# Nanobody design against a Xanthomonadales NTF2 family protein

The target was a nuclear transport factor 2 (NTF2) family protein from a Xanthomonadales bacterium, possibly a single domain of it. The site spanned a helical face around Trp78, strands bearing Arg66, Glu68 and Gln120, and the C-terminal tail from Pro140 to Gly143.

Target sequence: MWALLLTLLLVGCASTSPSSSGRSTGSTAAVVQGYEAAFNAHSPEQVGRWLHEELSWLAIDGDQVRVEARGRAAMLQWLHGYFAQLPDVRAQIETFHGDGRYVAVHECLSWRHEGQARQQCAHGTYEIDNGLIRRVWYWPVEG

Starting nanobody: DVQLQASGGGSVQAGGSLRLSCVASQNIFLFMFLGWYRQVPGSQRERVALISPGNIDYAGSVEGRFTISRDNAKNSIYLQMNNLKPEDSAVYYCRAFGFSSYWGQGTQVTVSS

Co-folded model of the target and the binder:
């Protein structure tokens, strides 16, 4: 004579929290990393592949927003002179808290001056539109 | 550390001209903005002229009278000030900024009636 034992097994899904590291691994972070690599190759053509045609590169200056570069073409024209005059320059961009559209960054530029390492850094946000950088806001640090 | 040294201020009669200069201690291509600001006592510094990629921007009160320029080989920026008016009297500051922002020491411009 068979005894039926009904055992209900509750299968809990364990979810692991994201790492507390300071570097985002989302799709917006990958775009910024691609831009960083192109910048460090000192190739305006490679950089342009990551830039939206209607790019805005913006600085927050107290209560004012300043347009540094409007449009991909203006940025690339500037970068030709920039890389020629700063052959040592490198970018290092750390990304945080990215989602499908925005990613917060801490961006540093380093170079050499009279044999000495130099650096300047800013906080900012990149807006990504369909795999291309559409806007960047950054906060200059008063020296 | 970046240092900016402004010079060329002085006293002039209304209708006169002055040329301000600012020399940077490092390559000015480090900064996407280069400009001149001015301040009268009791007021905030105000933008006079600003160079950015593909753009030169003037305050309305100086447009047509002032000209900003740069000499990359000398790490210098200039402000040619023509047809000066008493209301142009101020301390003038050069500024270079991008990720970091640096100010020159001021140079006094005094325009008498």
């Amino acid at each position: 004579m068979w005894a039926l034992l009904l055992t209900l097994l509750l299968v809990g899904c364990a979810s692991t929290s994201p790492s507390s590291s300071g570097r985002s691994t989302g799709s917006t972070a990958a775009v910024v990393q691609g831009y960083e690599a192109a910048f460090n190759a000192h190739s305006p053509e490679q950089v342009g592949r990551w830039l939206h045609e209607e790019l805005s590169w913006l600085a927050i200056d107290g209560d004012q927003v300043r347009v540094e570069a409007r449009g991909r073409a203006a940025m690339l024209q500037w970068l030709h002179g920039y890389f020629a005059q700063l052959p040592d320059v490198r970018a290092q961009i750390e990304t945080f808290h990215g989602d499908g559209r925005y990613v917060a960054v801490h961006e540093c530029l380093s170079w050499r001056h009279e044999g000495q390492a130099r650096q300047q850094c800013a906080h900012g946000t990149y807006e990504i539109d369909n795999g291309l950088i559409r806007r960047v806001w950054y906060w200059p640090v008063e020296g | 550390d970046v240092q900016l040294q402004a010079s060329g201020g002085g006293s002039v009669q209304a209708g006169g001209s002055l040329r301000l200069s600012c020399v940077a201690s490092q390559n000015i291509f480090l900064f996407m903005f280069l400009g001149w600001y001015r301040q009268v006592p009791g007021s905030q510094r105000e933008r006079v002229a600003l160079i950015s990629p593909g753009n030169i921007d003037y305050a309305g009160s100086v447009e047509g009278r002032f000209t900003i320029s740069r000499d990359n080989a000398k790490n210098s920026i200039y402000l040619q000030m023509n047809n000066l008016k008493p209301e142009d009297s101020a301390v003038y500051y050069c500024r270079a900024f991008g990720f970091s922002s640096y100010w020159g020491q001021g140079t006094q411009v005094t325009v008498s009636s």

Numbering is sequential along each chain and follows no antibody scheme. All structures and outcomes came from computational prediction, and none was confirmed by experiment. Each variant was built on and compared with the reference, the best design so far, initially the starting nanobody.

## S100I

The binder's Ser100, in CDR3, lay against target Gln120 and hydrogen-bonded to it through the backbone. Isoleucine here was predicted to be very damaging. The complex could not be modelled reliably, perhaps because a branched, nonpolar side chain crowded this polar spot.

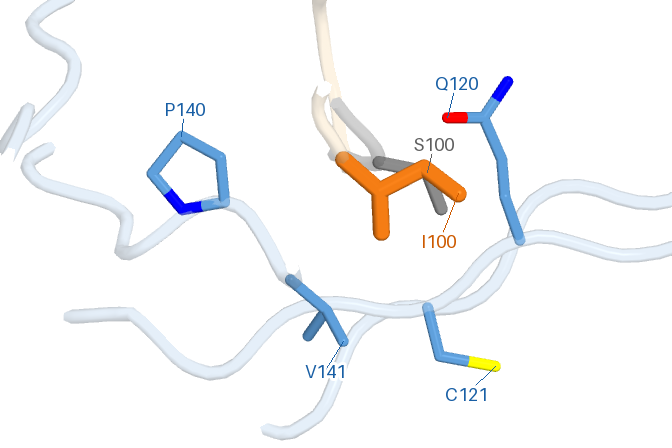
S100I laid onto the reference pose near Gln120 and Pro140, with the old side chain gray, the new one orange and target residues blue. In every panel, a dashed line is a polar contact in that particular model; the description keeps to bonds found in a majority of the models.

## S101D

Binder Ser101, also in CDR3, paired its backbone with target Val141 and Gly143 and hydrogen-bonded to Glu142. The aspartate variant underperformed badly in silico and had no trustworthy pose. Repulsion from Glu142 and nearby target Asp61 was a plausible cause.

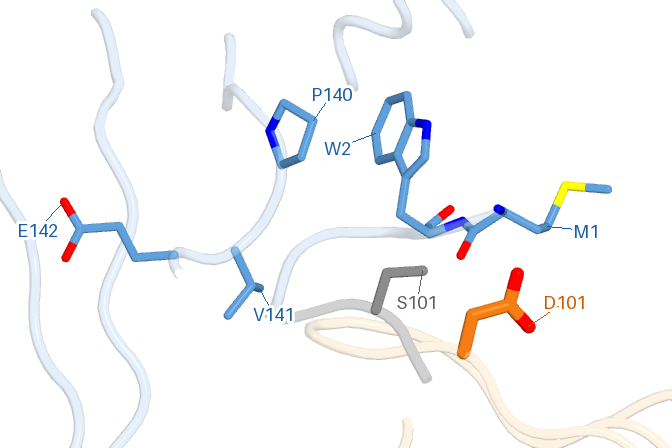
S101D with target Pro140, Val141 and Glu142.

## S101G

This mutation removed the side chain of the same serine beside target Glu142. It was predicted to weaken binding sharply, and the nanobody's placement became uncertain. Glycine adds no charge, so its flexibility may have loosened the backbone pairing with the tail.

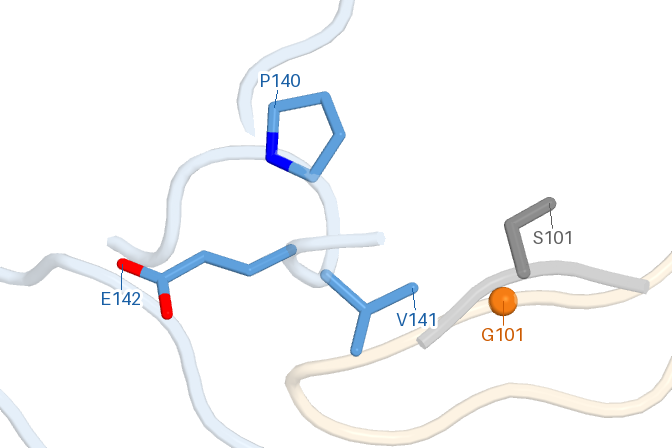
S101G beside target residues Pro140 to Glu142.

## F31L, R95K and S101T

In the binder, CDR1 Phe31 grazed target Trp78 and Gln120, CDR3 Arg95 formed salt bridges with Asp61 and Glu142, and Ser101 held the tail. Together the mutations were predicted to be highly harmful. Although each was chemically conservative, no dependable pose emerged, and the loss could not be assigned to any one.

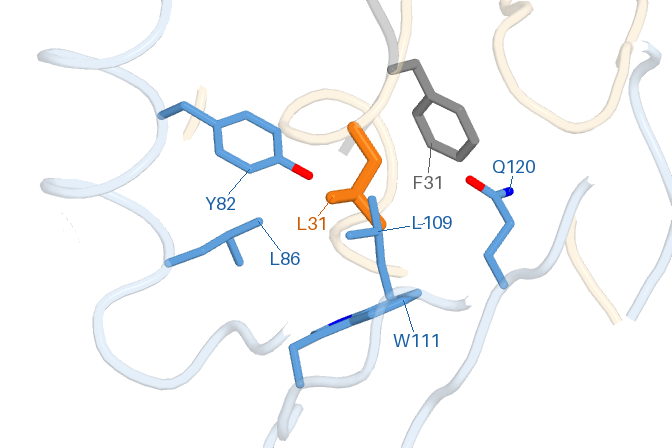
F31L with target Tyr82, Leu86, Trp111 and Gln120.

## N27K

Binder Asn27, in CDR1, hydrogen-bonded to the backbone of target Gln85 and touched Leu86. With lysine, predicted binding weakened greatly and the docking was unreliable. The longer, charged side chain may have been unable to replace a short amide at the helix end.

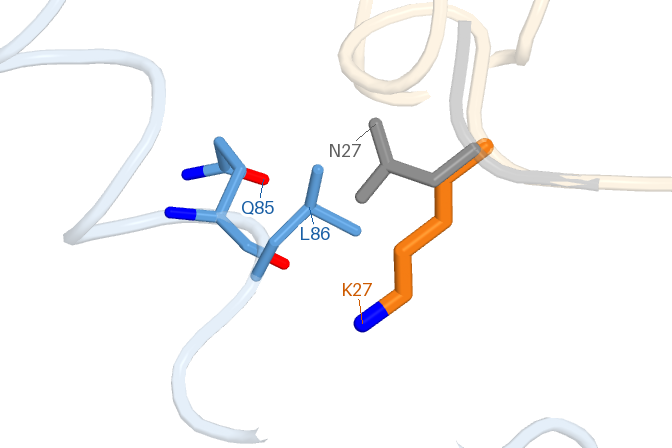
N27K laid onto the reference pose beside target Gln85 and Leu86.

## L30D

The binder's CDR1 Leu30 rested on target Leu86 and Trp111, with a backbone hydrogen bond to Gln120. Aspartate was predicted to be severely damaging, leaving no credible pose. Burying a carboxylate against these hydrophobic residues was probably costly.

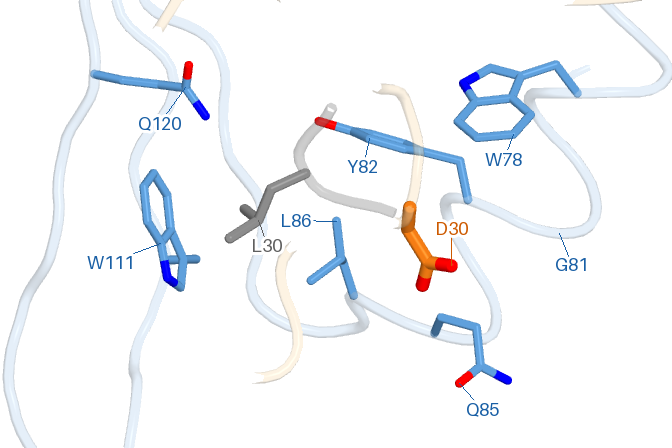
L30D laid onto the reference pose near target Leu86, Trp111 and Gln120.

## F31M, F33Y and S101N

Binder Phe31 sat at the interface margin, CDR1 Phe33 covered target Arg66, Val67 and Glu68, and Ser101 bonded to Glu142. This combination underperformed by a wide margin in silico. With no reliable structure and no mutation tested alone, the cause remained open.

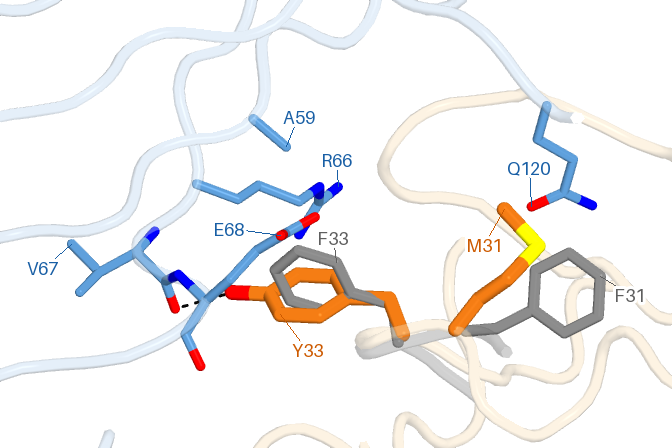
F33Y and F31M with target Arg66, Val67, Glu68 and Gln120.

## R95Y, S100N and S101D

These mutations replaced the binder's links to target Asp61 and Glu142 (Arg95), Gln120 (Ser100) and the tail (Ser101). The predicted effect was strongly harmful, and no binding mode was well supported. S101D had already caused a large loss alone, so little could be learned about the other two.

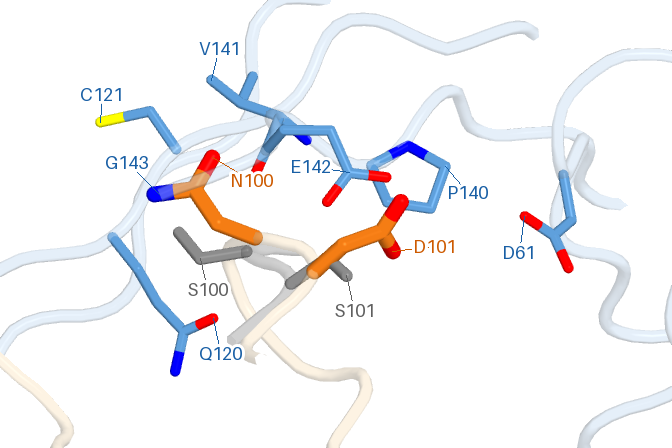
S101D and S100N laid onto the reference pose near target Asp61, Gln120 and Glu142.

## S100L

Leucine replaced binder Ser100, the neighbor of target Gln120. Like isoleucine, it was predicted to weaken binding drastically and gave no convincing pose. The shared result suggested that bulk or hydrophobicity mattered more than where the side chain branched.

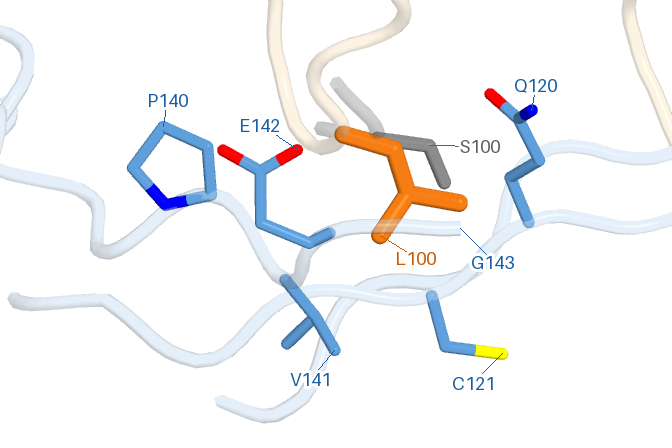
S100L with target Gln120, Cys121 and residues Pro140 to Gly143.

## S52N, R95H and F99I

Binder Ser52, in CDR2, touched target Glu68, and Arg95 paired with Asp61 and Glu142. CDR3 Phe99 filled a pocket lined by Glu107, Leu109, Gln120, Cys121, Ala122 and Tyr138, and its backbone bonded to Val141. The variant fell far below the reference in silico, with its orientation unresolved. Losing the pocket's aromatic ring or the arginine's charge could each have contributed.

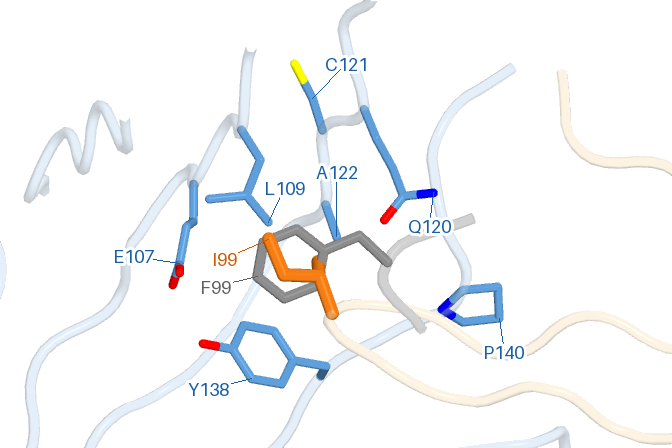
F99I among target Glu107, Leu109, Ala122 and Tyr138.

## F33L, S101K and Y102F

Binder Phe33 lay across target Arg66 to Glu68, Ser101 bonded to the tail, and CDR3 Tyr102 touched Gly143. The combination was predicted to strengthen binding greatly and became the reference.

Leu33 kept Arg66 and Glu68, while Lys101 only brushed Gly143 and Phe102 made no stable contact. In CDR2, Pro53 gained a backbone hydrogen bond with target Arg70 and contact with Ala74, and Asn55 reached Val67. The Arg95 and Trp103 links to target Glu142 were lost, as was Ser100's bond to Gln120. The smaller leucine may have let CDR2 settle closer, and lysine may have suited the acidic surroundings, but neither was tested alone.

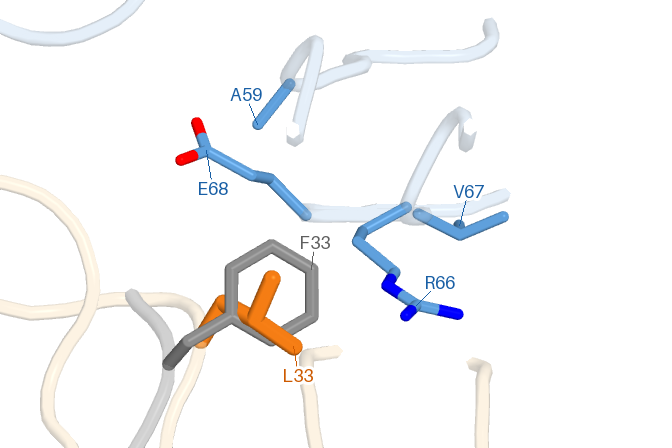
F33L with target Ala59, Arg66, Val67 and Glu68.

## F29Y

Binder Phe29, in CDR1, lay along the target helix at Trp78, Gly81, Tyr82 and Gln85. Tyrosine was predicted to be clearly advantageous and joined the previous three mutations in the reference.

The ring kept the same neighbors. Elsewhere, binder Tyr37 gained a hydrogen bond to target Arg66, Arg95 recovered its salt bridge with Glu142, and Ser100 bonded to Gln120. The new hydroxyl had no evident partner, so local contacts did not explain the gain.

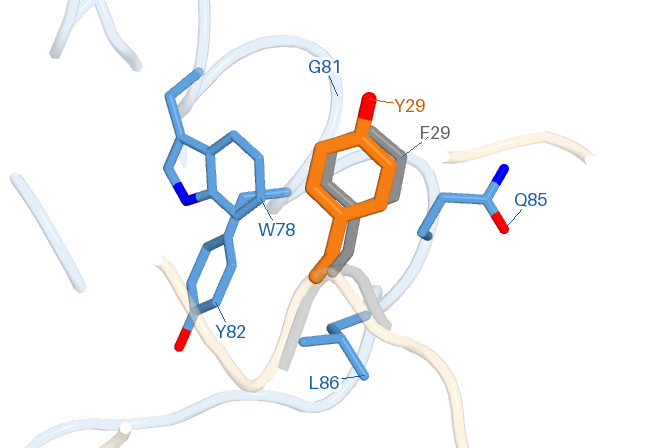
F29Y against target Trp78, Gly81, Tyr82 and Gln85.

## I28Y, F97L and F99V

In the updated reference, CDR1 Ile28 skimmed target Trp78, CDR3 Phe97 rested on Asp61 and Arg66, and Phe99 occupied its pocket. These mutations were predicted to be very harmful and were not kept.

Tyr28 found no lasting partner, Leu97 made only glancing contacts, and Val99 scarcely reached Gln120 and Val141. The binder also lost contacts from Met32 to target Trp57, Tyr37 to Arg66, and Arg95 to Glu142. An emptied pocket was a likely contributor, consistent with the variant containing F99I, although neither isolated that position.

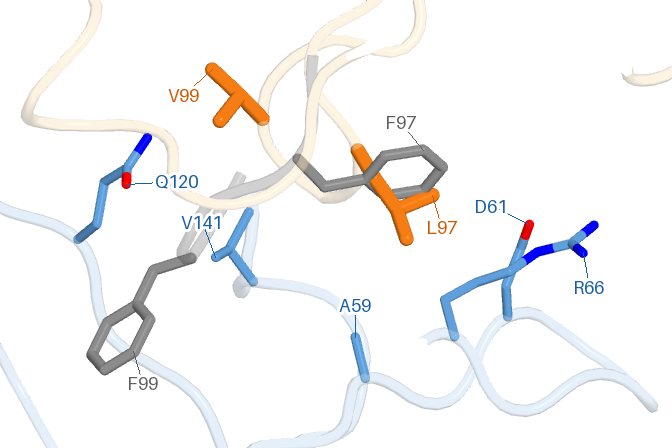
F99V and F97L, with the old binder laid onto the new pose, near target Asp61, Arg66, Gln120 and Val141.

## Y29S, S52Y and K101D

Binder Tyr29 covered the helix, and Ser52 touched target Glu68 and bonded to the Val67 backbone. In this reference, Lys101 formed a salt bridge with Asp61, lay against Pro140 and Glu142, and paired its backbone with Val141 and Gly143. The variant underperformed heavily in silico.

The nanobody adopted a different pose: Ser29 bonded to target Glu68, Tyr52 grazed Trp111, and Asp101 lost steady contact. The charge reversal echoed S101D, but removing one ring and adding another could also have displaced the binder.

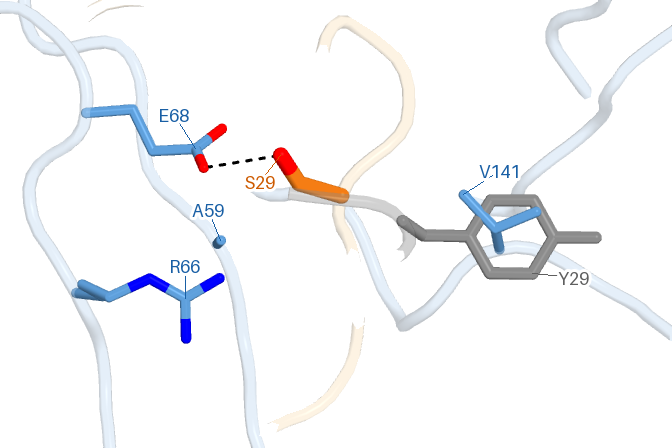
Y29S, with the old binder laid onto the new pose, near target Arg66, Glu68 and Val141.

## S100G

Binder Ser100 hydrogen-bonded to target Gln120 in the reference. Glycine was predicted to be harmful, though the loss was more moderate than with isoleucine or leucine in the starting design.

Gly100 only brushed Gln120, Pro140 and Val141. Binder Phe102 gained contact with Gln120, while Tyr37 lost its bond to Arg66. Serine probably offered a useful balance of small size and hydrogen bonding, and it was retained.

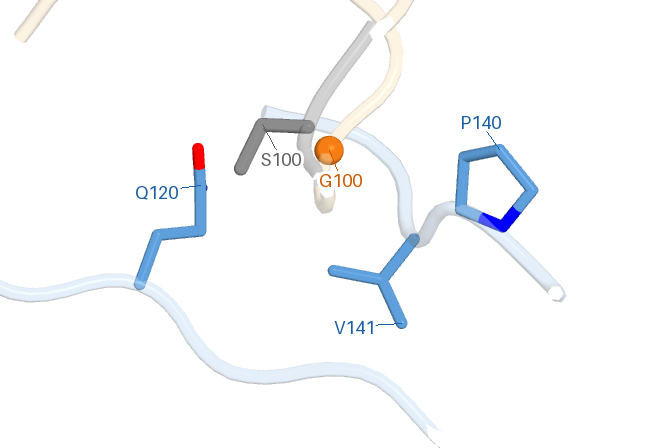
S100G with target Gln120, Pro140 and Val141.

## The resulting design

The best design carried F29Y, F33L, S101K and Y102F. It far outperformed the starting nanobody in silico, and its interface was predicted with confidence.

Final sequence: DVQLQASGGGSVQAGGSLRLSCVASQNIYLFMLLGWYRQVPGSQRERVALISPGNIDYAGSVEGRFTISRDNAKNSIYLQMNNLKPEDSAVYYCRAFGFSKFWGQGTQVTVSS

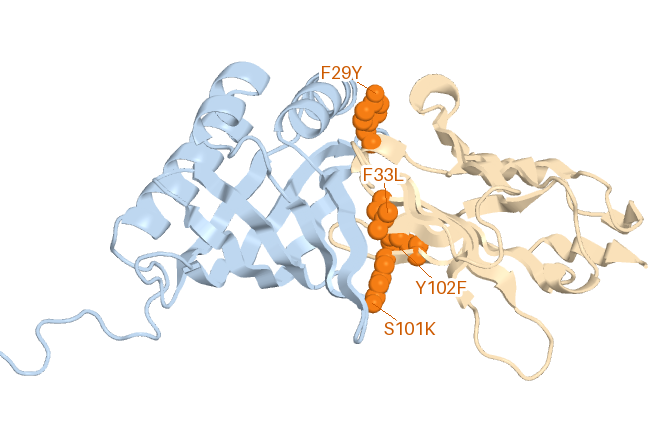
The whole final complex, with the target pale blue, the binder pale orange and side chains that differ from the start as orange spheres.

## What the target wants from a binder

On the helical face, the predictions favored an aromatic residue at binder position 29, with tyrosine ahead of phenylalanine, and hydrophobic Leu30 against target Leu86 and Trp111. Binder Met32 and Pro53 added packing around Trp78. Along target Arg66 to Glu68, the favored design used Leu33, a small Ser52 and a hydrogen bond from Tyr37.

In CDR3, the predictions favored Phe99 in the pocket by target Leu109 and Tyr138, Phe97 over Asp61 and Arg66, and small, polar Ser100 beside Gln120. Positive Arg95 and Lys101 complemented target Glu142 and Asp61, while the CDR3 backbone paired with the tail. The support for Leu33, Ser52, Arg95, Phe97, Phe99 and Lys101 came only from modelled contacts and combined mutations.

Single mutations argued against lysine at binder position 27, aspartate at 30 or 101, glycine at 100 or 101, and bulky aliphatic side chains at 100.